Client: The target is a GIY-YIG domain-containing protein from Candidatus Yanofskybacteria, possibly one domain of it, and the binder is an antibody Fv. Residues are numbered sequentially along each chain, with H: and L: marking the binder's heavy and light chains.
Target sequence: MYFVYIIQYSETKQIYIGSTNNLRHRLIEHNSHNTKSTHRTSGEWSLRYAEIYIDKQNALDREYKLKYHGSAKQKLLKRIEKSLL
Starting template, VH and VL: VH: QVQLVQSGGEVKKPGASVKVSCKASGYSPGEQVISWVRQAPGQGLEWMGWIELERGLPKYAQKVQGRVSMTIDTHTSTANMELRSLRSDDTAVYYCAKPAVINDQYGWYIDEFVWGQGTTVTVSS VL: DVVMTQSPLSLPVTLGQPASISCRSSQSVLQGDAYSALSWFQQRPGQSPRRLIYKGSTRDSGVPDRFSGSGSGTDFTLKISRVEAEDVGVYYCMQNYDVPLTFGGGTKVEIK

Backbone model:
């Protein structure tokens, strides 16, 4: 099972779009204090949205569309605006 | 500072293939992509496609779909573009470029946009 | 695909005078009512392109303030307030709202 997800950083409200087969683990990686990040603020990444796909390629194609196709991204962000910080 | 160094110019006959390499060095934040853009003599810029560095997944412009292959060696940070079945109208300067993609709550933008020096490919019969 | 249309194709200017270049997109490239996915590039003779403006109006690092970008949605303008000899070259707009990335046809700026 594959997840296409949107996380958002509490301090800057920056979003990140990704895909994974293990969403819990991936969120921990994003929030790791000891990641390779040069992170200087005390913000936290939180999950705002996720889609589930059985097929890996369907998830990859959707992730790509959300990253690089403004109309698809804008429609989704509008639909979930109450879930965003 | 990101720098992109491309392989040298080439002269080819119609029907042949060409492979242009692009070595990236330096640090860049955000999603890492190598884009290929060509420019025929006296003409404008034409996007050919790009490849995500981390996953090695290319996307091609429709005009060159089927004739182009883009690959990346993440160990050496070297991208390659191969164009097959060359025609005289493929004569151009081929650029690699590295847009640093950042997503935010509004959309996505390009933080840095660095260009290689260009590689001249001449296709003559 | 988003089609980018530039005008004029050729722009002869007098040193020290302003120059204005127009770019129109076939659909809106405005993102979240915040900024446009629109960049301007300069290509001097014999050189690779260099970005001047991104997000519609944000000047890239090291770009002189005589360059400014304006517009929104579908209509964009690059202005050079006082043209210098080093500004000779071809200028391109580019959108990054949707892949494929697409460029305008270019505007050649030259000194009369």
All structures and effects discussed here are computed predictions, and no experiment has tested any of them. First mutation: H:G107V, in CDR-H3. State whether it is predicted to be favourable or unfavourable for binding.

Consultant: Unfavourable, by the prediction. H:G107 makes a backbone H-bond to the target's K73, and H:V107 still makes it, so the listed contacts don't explain the loss. The added bulk may simply be awkward in this part of the loop, but that is only an inference. The template stays as it is.

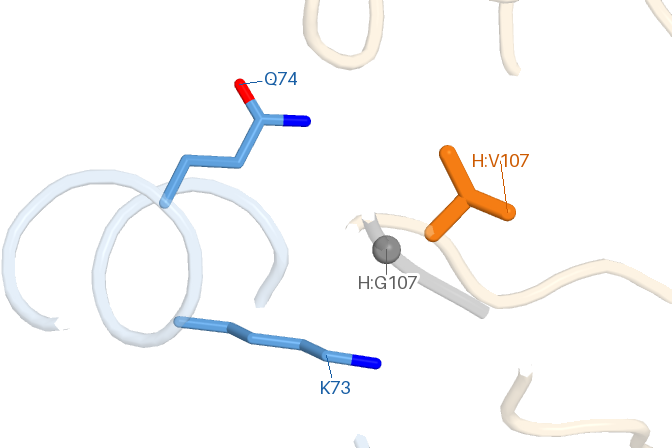
H:G107V beside the target's K73 and Q74, with the old side chain in gray, the new one in orange and the target's residues in blue. Only one of the repeated predictions is pictured each time, with dashes for its possible hydrogen bonds; the text counts only contacts that most of the models share.

Client: Next is H:W50A, in CDR-H2. Does this variant retain, exceed or fall short of the template's predicted binding?

Consultant: It falls far short of it in the prediction. H:W50 H-bonds to the target's Y64 and lies against Y68. Alanine has neither the aromatic ring nor the polar N-H, and the model no longer finds a placement it can trust. The likely reason is the loss of a large aromatic anchor between two tyrosines. The template is unchanged.

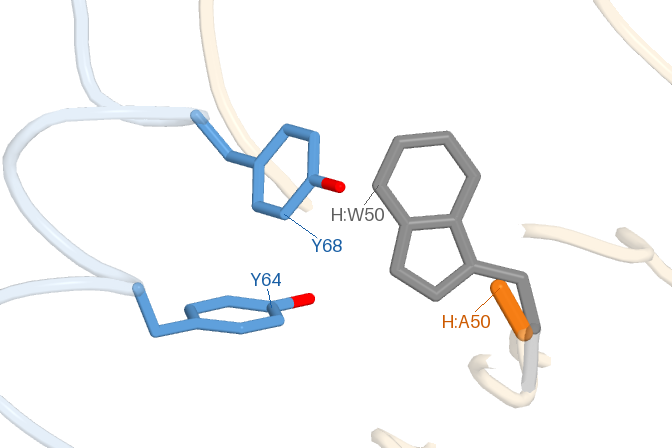
H:W50A near the target's Y64 and Y68, with the variant laid onto the earlier design's pose.

Client: Now a double variant: H:E52P in CDR-H2 with L:Y97G in CDR-L3. Does the pair improve predicted binding to the target?

Consultant: No, it is predicted to make binding worse. H:E52 H-bonds to the target's Y68 and also packs against it; proline holds no lasting contact. L:Y97 pairs backbone to backbone with G70, packs on G70 and S71, and H-bonds through its side chain to the backbone of S71. Glycine keeps only the backbone pairing. Both positions lose side-chain contacts, so the cost can't be assigned to either one. The template remains in place.

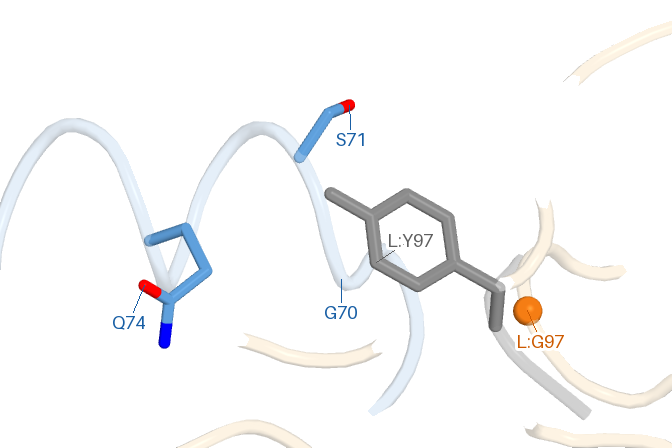
L:Y97G near the target's G70, S71 and Q74.

Client: Then H:N103Q, in CDR-H3. If it were the only difference from the template, would predicted binding remain the same?

Consultant: No, it would increase in the prediction. H:N103 has a single H-bond, to the target's K73. Glutamine keeps that bond, packs on I15 and K67, and H-bonds through its side chain to the backbone of K67, while its own backbone pairs with that of I15. Nearby, H:Q105 gains an H-bond to Q8. The plausible reason is reach: glutamine has the same amide on a longer chain. H:N103Q joins the template.

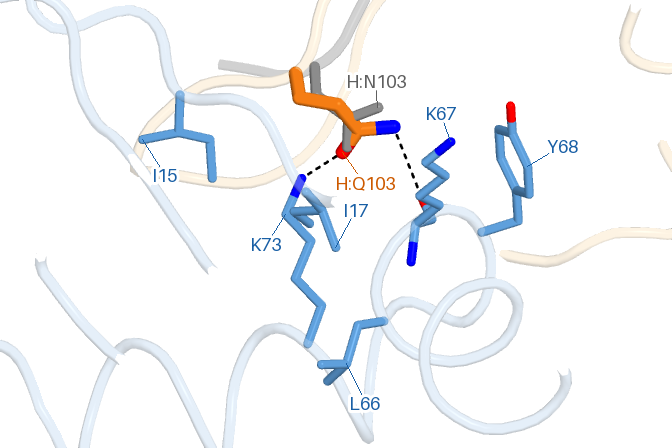
H:N103Q among the target's I15, I17, L66, K67, Y68 and K73.

Client: With H:Q103 in the template, take H:E52A on its own. State whether it is predicted to be favourable or unfavourable.

Consultant: Unfavourable, according to the model. In the current template H:E52 forms a salt bridge with the target's K67 and an H-bond to Y68. Alanine makes no lasting contact. There is some compensation next door, where H:R55 packs on L60 and no longer sits close to the like-charged K67, but it is not enough. The inference is that an acid is worth having beside this lysine. The template does not change.

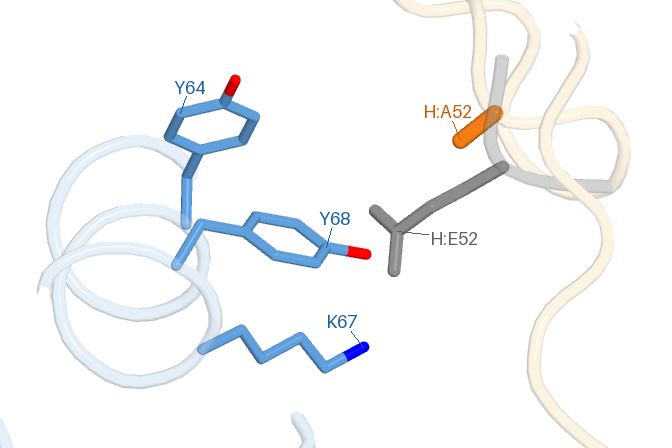
H:E52A near the target's Y64, K67 and Y68.

Client: Back to position 50 with a ring retained: H:W50F. Does this variant retain, exceed or fall short of the template's predicted binding?

Consultant: It falls far short again in the prediction. The whole pose shifts, and H:F50 now packs on the target's I54 instead of engaging Y64 and Y68. H:Q103 loses its packing on K67, and H:Q105 its H-bond to Q8. Phenylalanine is aromatic but smaller, and it can't H-bond, so an aromatic ring alone appears insufficient here. Tryptophan stays in the template.

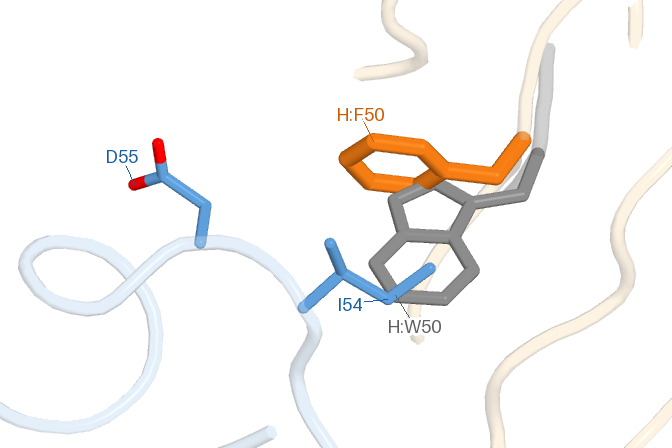
H:W50F near the target's I54 and D55, with the old binder laid onto the new pose.

Client: Another pair: H:E31L in CDR-H1 and H:Y106V in CDR-H3. Do they improve predicted binding?

Consultant: No, the prediction is much worse binding. H:E31 has a salt bridge with the target's K67; leucine swaps it for packing on Y68. H:Y106 makes only light contact with Q74 and L77, and valine touches L77 alone. Elsewhere, H:I102 loses its packing on Q14 and H:Q105 its H-bond to Q8. Giving up a charge pair with K67 is a likely cost, but the two mutations can't be separated here. The template is kept.

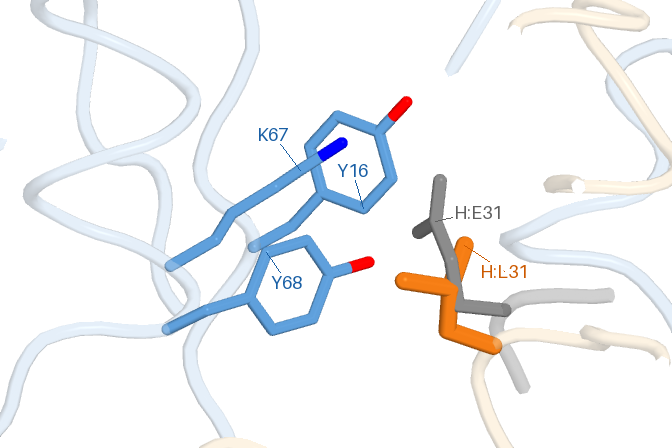
H:E31L near the target's Y16, K67 and Y68.

Client: Then test position 106 alone, with H:Y106T. If that were the only difference from the template, would predicted binding remain the same?

Consultant: No, it would decrease sharply in the prediction. Threonine grazes the same two target residues, Q74 and L77, as tyrosine does. The visible losses are at its neighbours: H:I102 leaves Q14, H:Q103 no longer packs on I15, and H:Q105 loses Q8. One inference is that the large tyrosine ring helps hold the loop in shape, beyond what it touches directly. The template is unaltered.

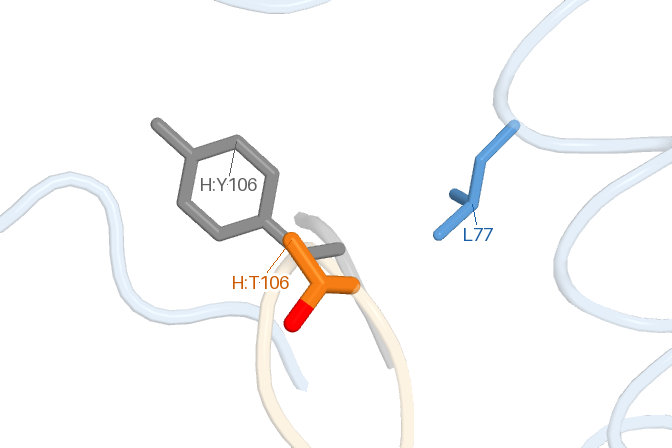
H:Y106T near the target's L77.

Client: Now H:Q103N, which restores the starting residue, together with L:D98E in CDR-L3. State whether the pair is predicted to be favourable or unfavourable.

Consultant: Unfavourable in the prediction. H:N103 keeps its contacts with the target's I15 and K73 but loses both the packing on K67 and the H-bond to that residue's backbone. L:D98 H-bonds through its side chain to the backbone of G70; the longer glutamate reaches H69 and S71 instead. The shorter amide at 103 fits the earlier result in reverse, though L:D98E may share the blame. Neither mutation is adopted.

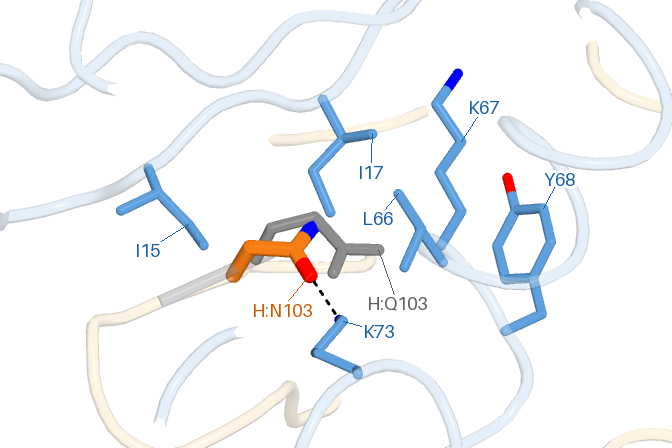
H:Q103N among the target's I15, I17, L66, K67, Y68 and K73.

Client: Next, H:Y106L with L:L30N in CDR-L1. Does this variant retain, exceed or fall short of the template's predicted binding?

Consultant: It is predicted to fall short. There are real gains: L:N30 makes a backbone H-bond to the target's Q74 where L:L30 had no lasting contact, L:Q31 also H-bonds to Q74, and H:D104 makes a backbone H-bond to K73. Against that, H:Q103 loses its pairing and packing with I15, and H:I102 its packing on Q14. Leucine is greasy but not aromatic, which may not suit position 106, although the pairing leaves that open. The template stands.

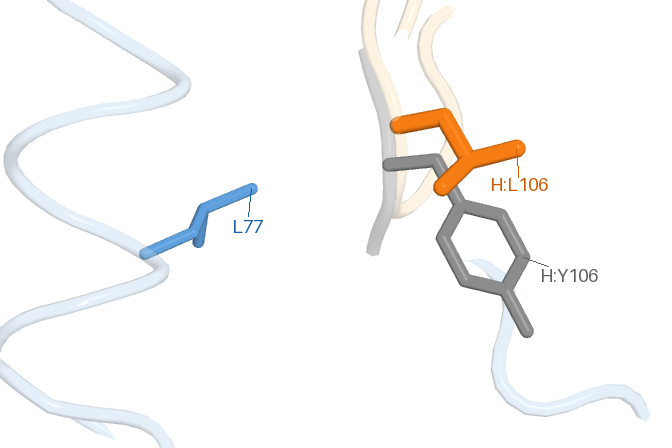
H:Y106L near the target's L77.

Client: L:Y97I, alone this time. Does it improve predicted binding to the target?

Consultant: No, predicted binding becomes much worse. The backbone pairing with the target's G70 survives, as it did with glycine. What goes is tyrosine's packing on G70 and Q74 and its side-chain H-bond to the backbone of S71. Isoleucine is bulky but has no hydroxyl and no ring, so the tyrosine side chain itself seems to matter. The template keeps L:Y97.

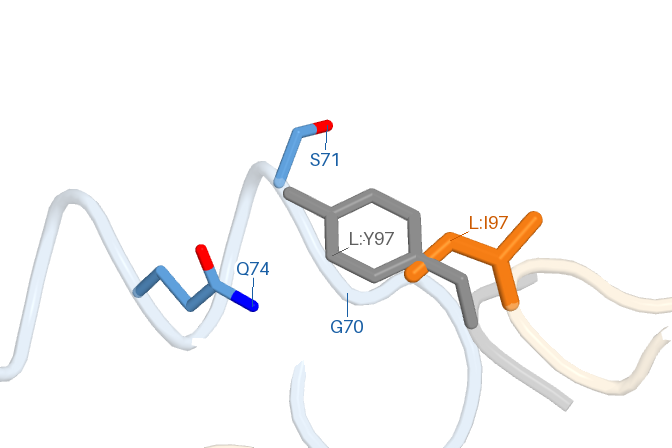
L:Y97I near the target's G70, S71 and Q74.

Client: Two more together: H:L57V in CDR-H2 and H:P99L in CDR-H3. If these were the only differences from the template, would predicted binding remain the same?

Consultant: No, it would increase in the prediction. Neither position has a lasting target contact before or after. The gains appear elsewhere: H:E31 packs on the target's Y16, and H:Q105 pairs backbone to backbone with K13 and packs on it. The contacts don't show how the mutations bring this about, or which of them matters. Both enter the template.

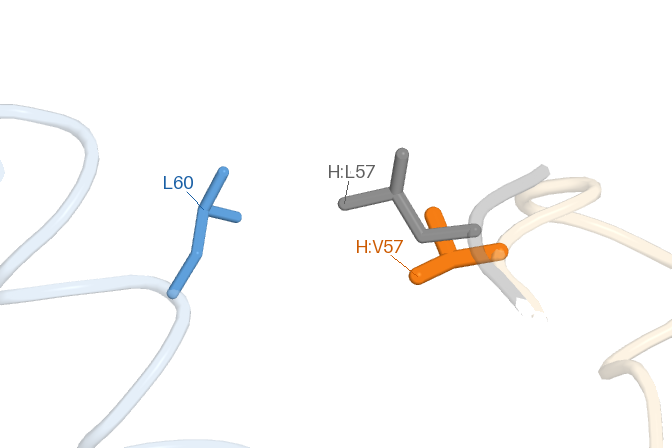
H:L57V near the target's L60.

Client: From that template, H:D104Q and H:G107D, both in CDR-H3. State whether the pair is predicted to be favourable or unfavourable.

Consultant: Strongly unfavourable in the prediction. H:D104 lightly touches several target residues, including K13 and K73; glutamine gains a backbone H-bond to K73 but gives up the negative charge near those lysines, a possible cost. H:D107 keeps the backbone H-bond to K73. Elsewhere, H:E31 loses Y16, H:Q103 its packing on K67, and H:Q105 its pairing with K13. The two effects can't be divided. The template is retained.

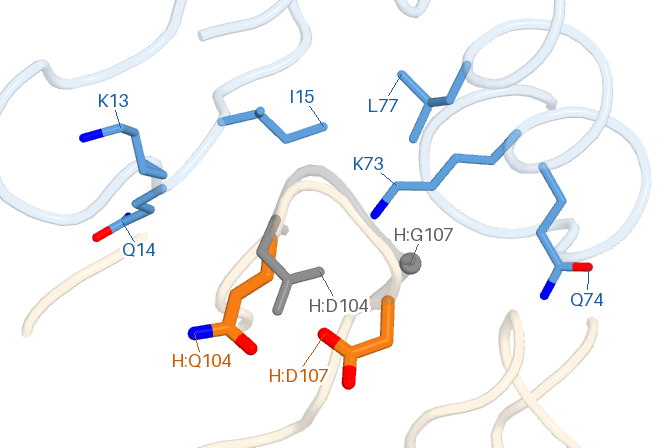
H:D104Q and H:G107D among the target's K13, Q14, I15, K73, Q74 and L77.

Client: H:Q105I, also in CDR-H3. Does this variant retain, exceed or fall short of the template's predicted binding?

Consultant: It is predicted to exceed it. H:Q105 H-bonds to the target's Q8, pairs backbone to backbone with K13 and packs on K13. Isoleucine gives up the Q8 bond, keeps both K13 contacts and adds packing on L84. A hydrophobic side chain beside a leucine is a reasonable explanation, and the H-bond to Q8 is evidently dispensable in the model. H:Q105I is carried forward.

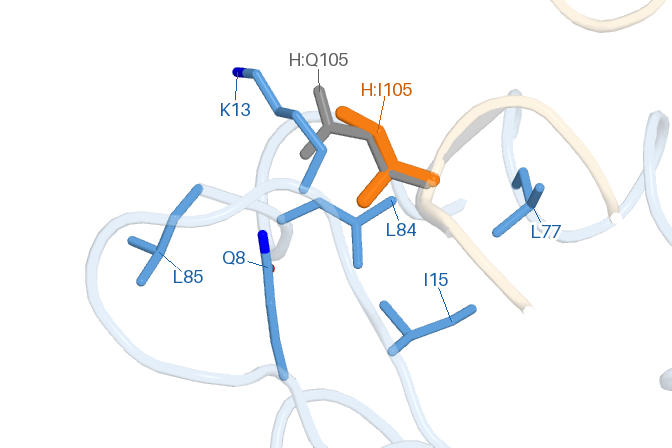
H:Q105I among the target's Q8, K13, I15, L77, L84 and L85.

Client: With H:I105 in the template, try H:V33T in CDR-H1. Does it improve predicted binding?

Consultant: No, it's roughly neutral in the prediction. Valine and threonine are close in size, and both only brush the target's Y68. With so little contact, exchanging a methyl for a hydroxyl probably has little to act on. The template keeps valine.

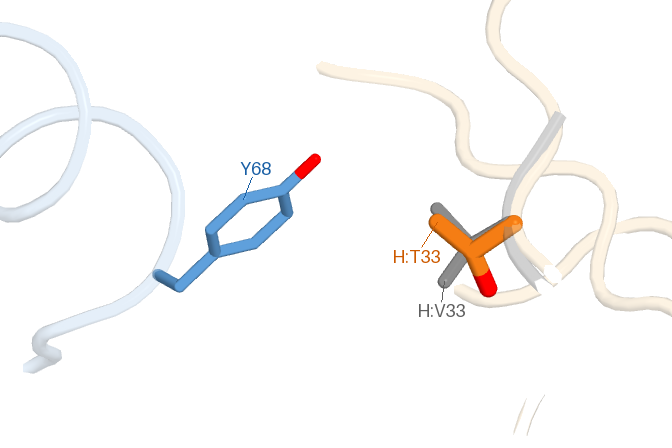
H:V33T near the target's Y68.

Client: H:R55S, in CDR-H2. If it were the only difference from the template, would predicted binding remain the same?

Consultant: Yes, it would remain about the same in the model. H:R55 forms a salt bridge with the target's E63 but also sits near K67, which carries the same charge. Serine makes no lasting contact, so it loses the attraction and the repulsion together. The two may roughly cancel. Arginine stays in the template.

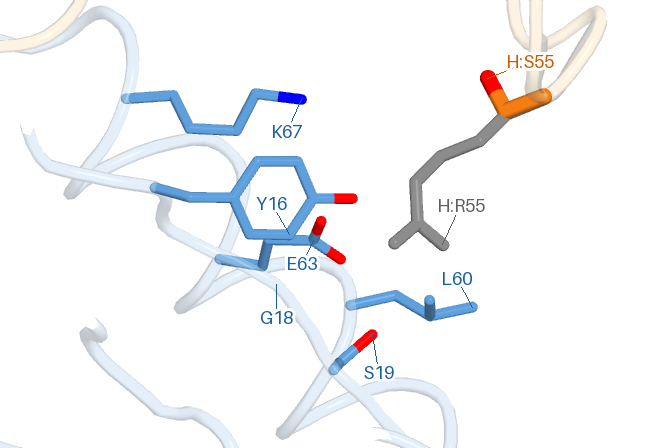
H:R55S among the target's Y16, G18, S19, L60, E63 and K67.

Client: Last, H:I105V. State whether it is predicted to be favourable or unfavourable.

Consultant: Neither; it looks neutral in the prediction. Valine keeps the backbone pairing with the target's K13 and the packing on K13 and L84. It is slightly smaller but just as hydrophobic, which probably explains the tie. The template keeps isoleucine.

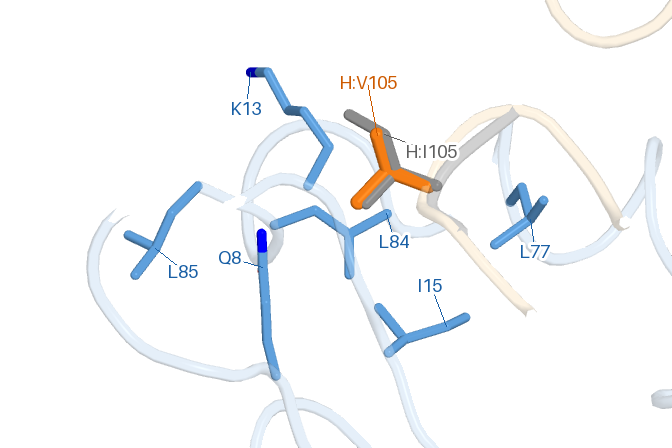
H:I105V among the target's Q8, K13, I15, L77, L84 and L85.

Client: So which design is the overall best?

Consultant: The template as it now stands, carrying H:N103Q, H:L57V, H:P99L and H:Q105I. It is predicted to bind far better than the starting design.
Final VH and VL: VH: QVQLVQSGGEVKKPGASVKVSCKASGYSPGEQVISWVRQAPGQGLEWMGWIELERGVPKYAQKVQGRVSMTIDTHTSTANMELRSLRSDDTAVYYCAKLAVIQDIYGWYIDEFVWGQGTTVTVSS VL: DVVMTQSPLSLPVTLGQPASISCRSSQSVLQGDAYSALSWFQQRPGQSPRRLIYKGSTRDSGVPDRFSGSGSGTDFTLKISRVEAEDVGVYYCMQNYDVPLTFGGGTKVEIK

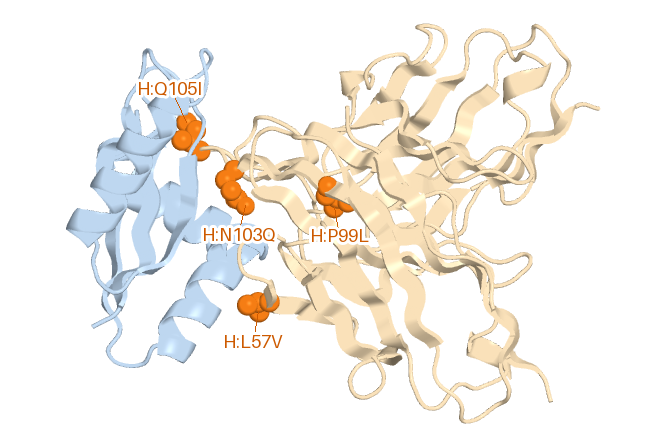
The whole final complex, with the target in pale blue, the binder in pale orange and the side chains that differ from the start as orange spheres.

Client: What does this target want from a binder?

Consultant: The predictions favour a large aromatic anchor on the target's Y64 and Y68, and at H:50 that means tryptophan: both alanine and phenylalanine fail badly. Around K67 they favour acids. H:E52 is supported by a single mutation, H:E31 only by a paired one. A basic residue at H:55 appears optional.

In CDR-H3, glutamine at H:103 suits the stretch around I15, K67 and K73, where a longer amide does better than asparagine. H:105 favours a small hydrophobic side chain, isoleucine or valine, against K13 and L84. H:106 should stay tyrosine: threonine alone is very costly, and valine and leucine lose in pairs. H:107 is best left as glycine, since valine is worse and aspartate fails alongside another mutation.

On the light chain, L:Y97 should keep its ring and hydroxyl over G70, S71 and Q74. L:D98 is best left alone, though its only test is a paired one. The benefit of H:L57V and H:P99L is shared and unexplained.

The things to avoid, then, are shrinking the aromatic anchors, removing acids near K67, and judging a mutation only by the contacts at its own position, since several of the costliest ones show their losses in neighbouring residues.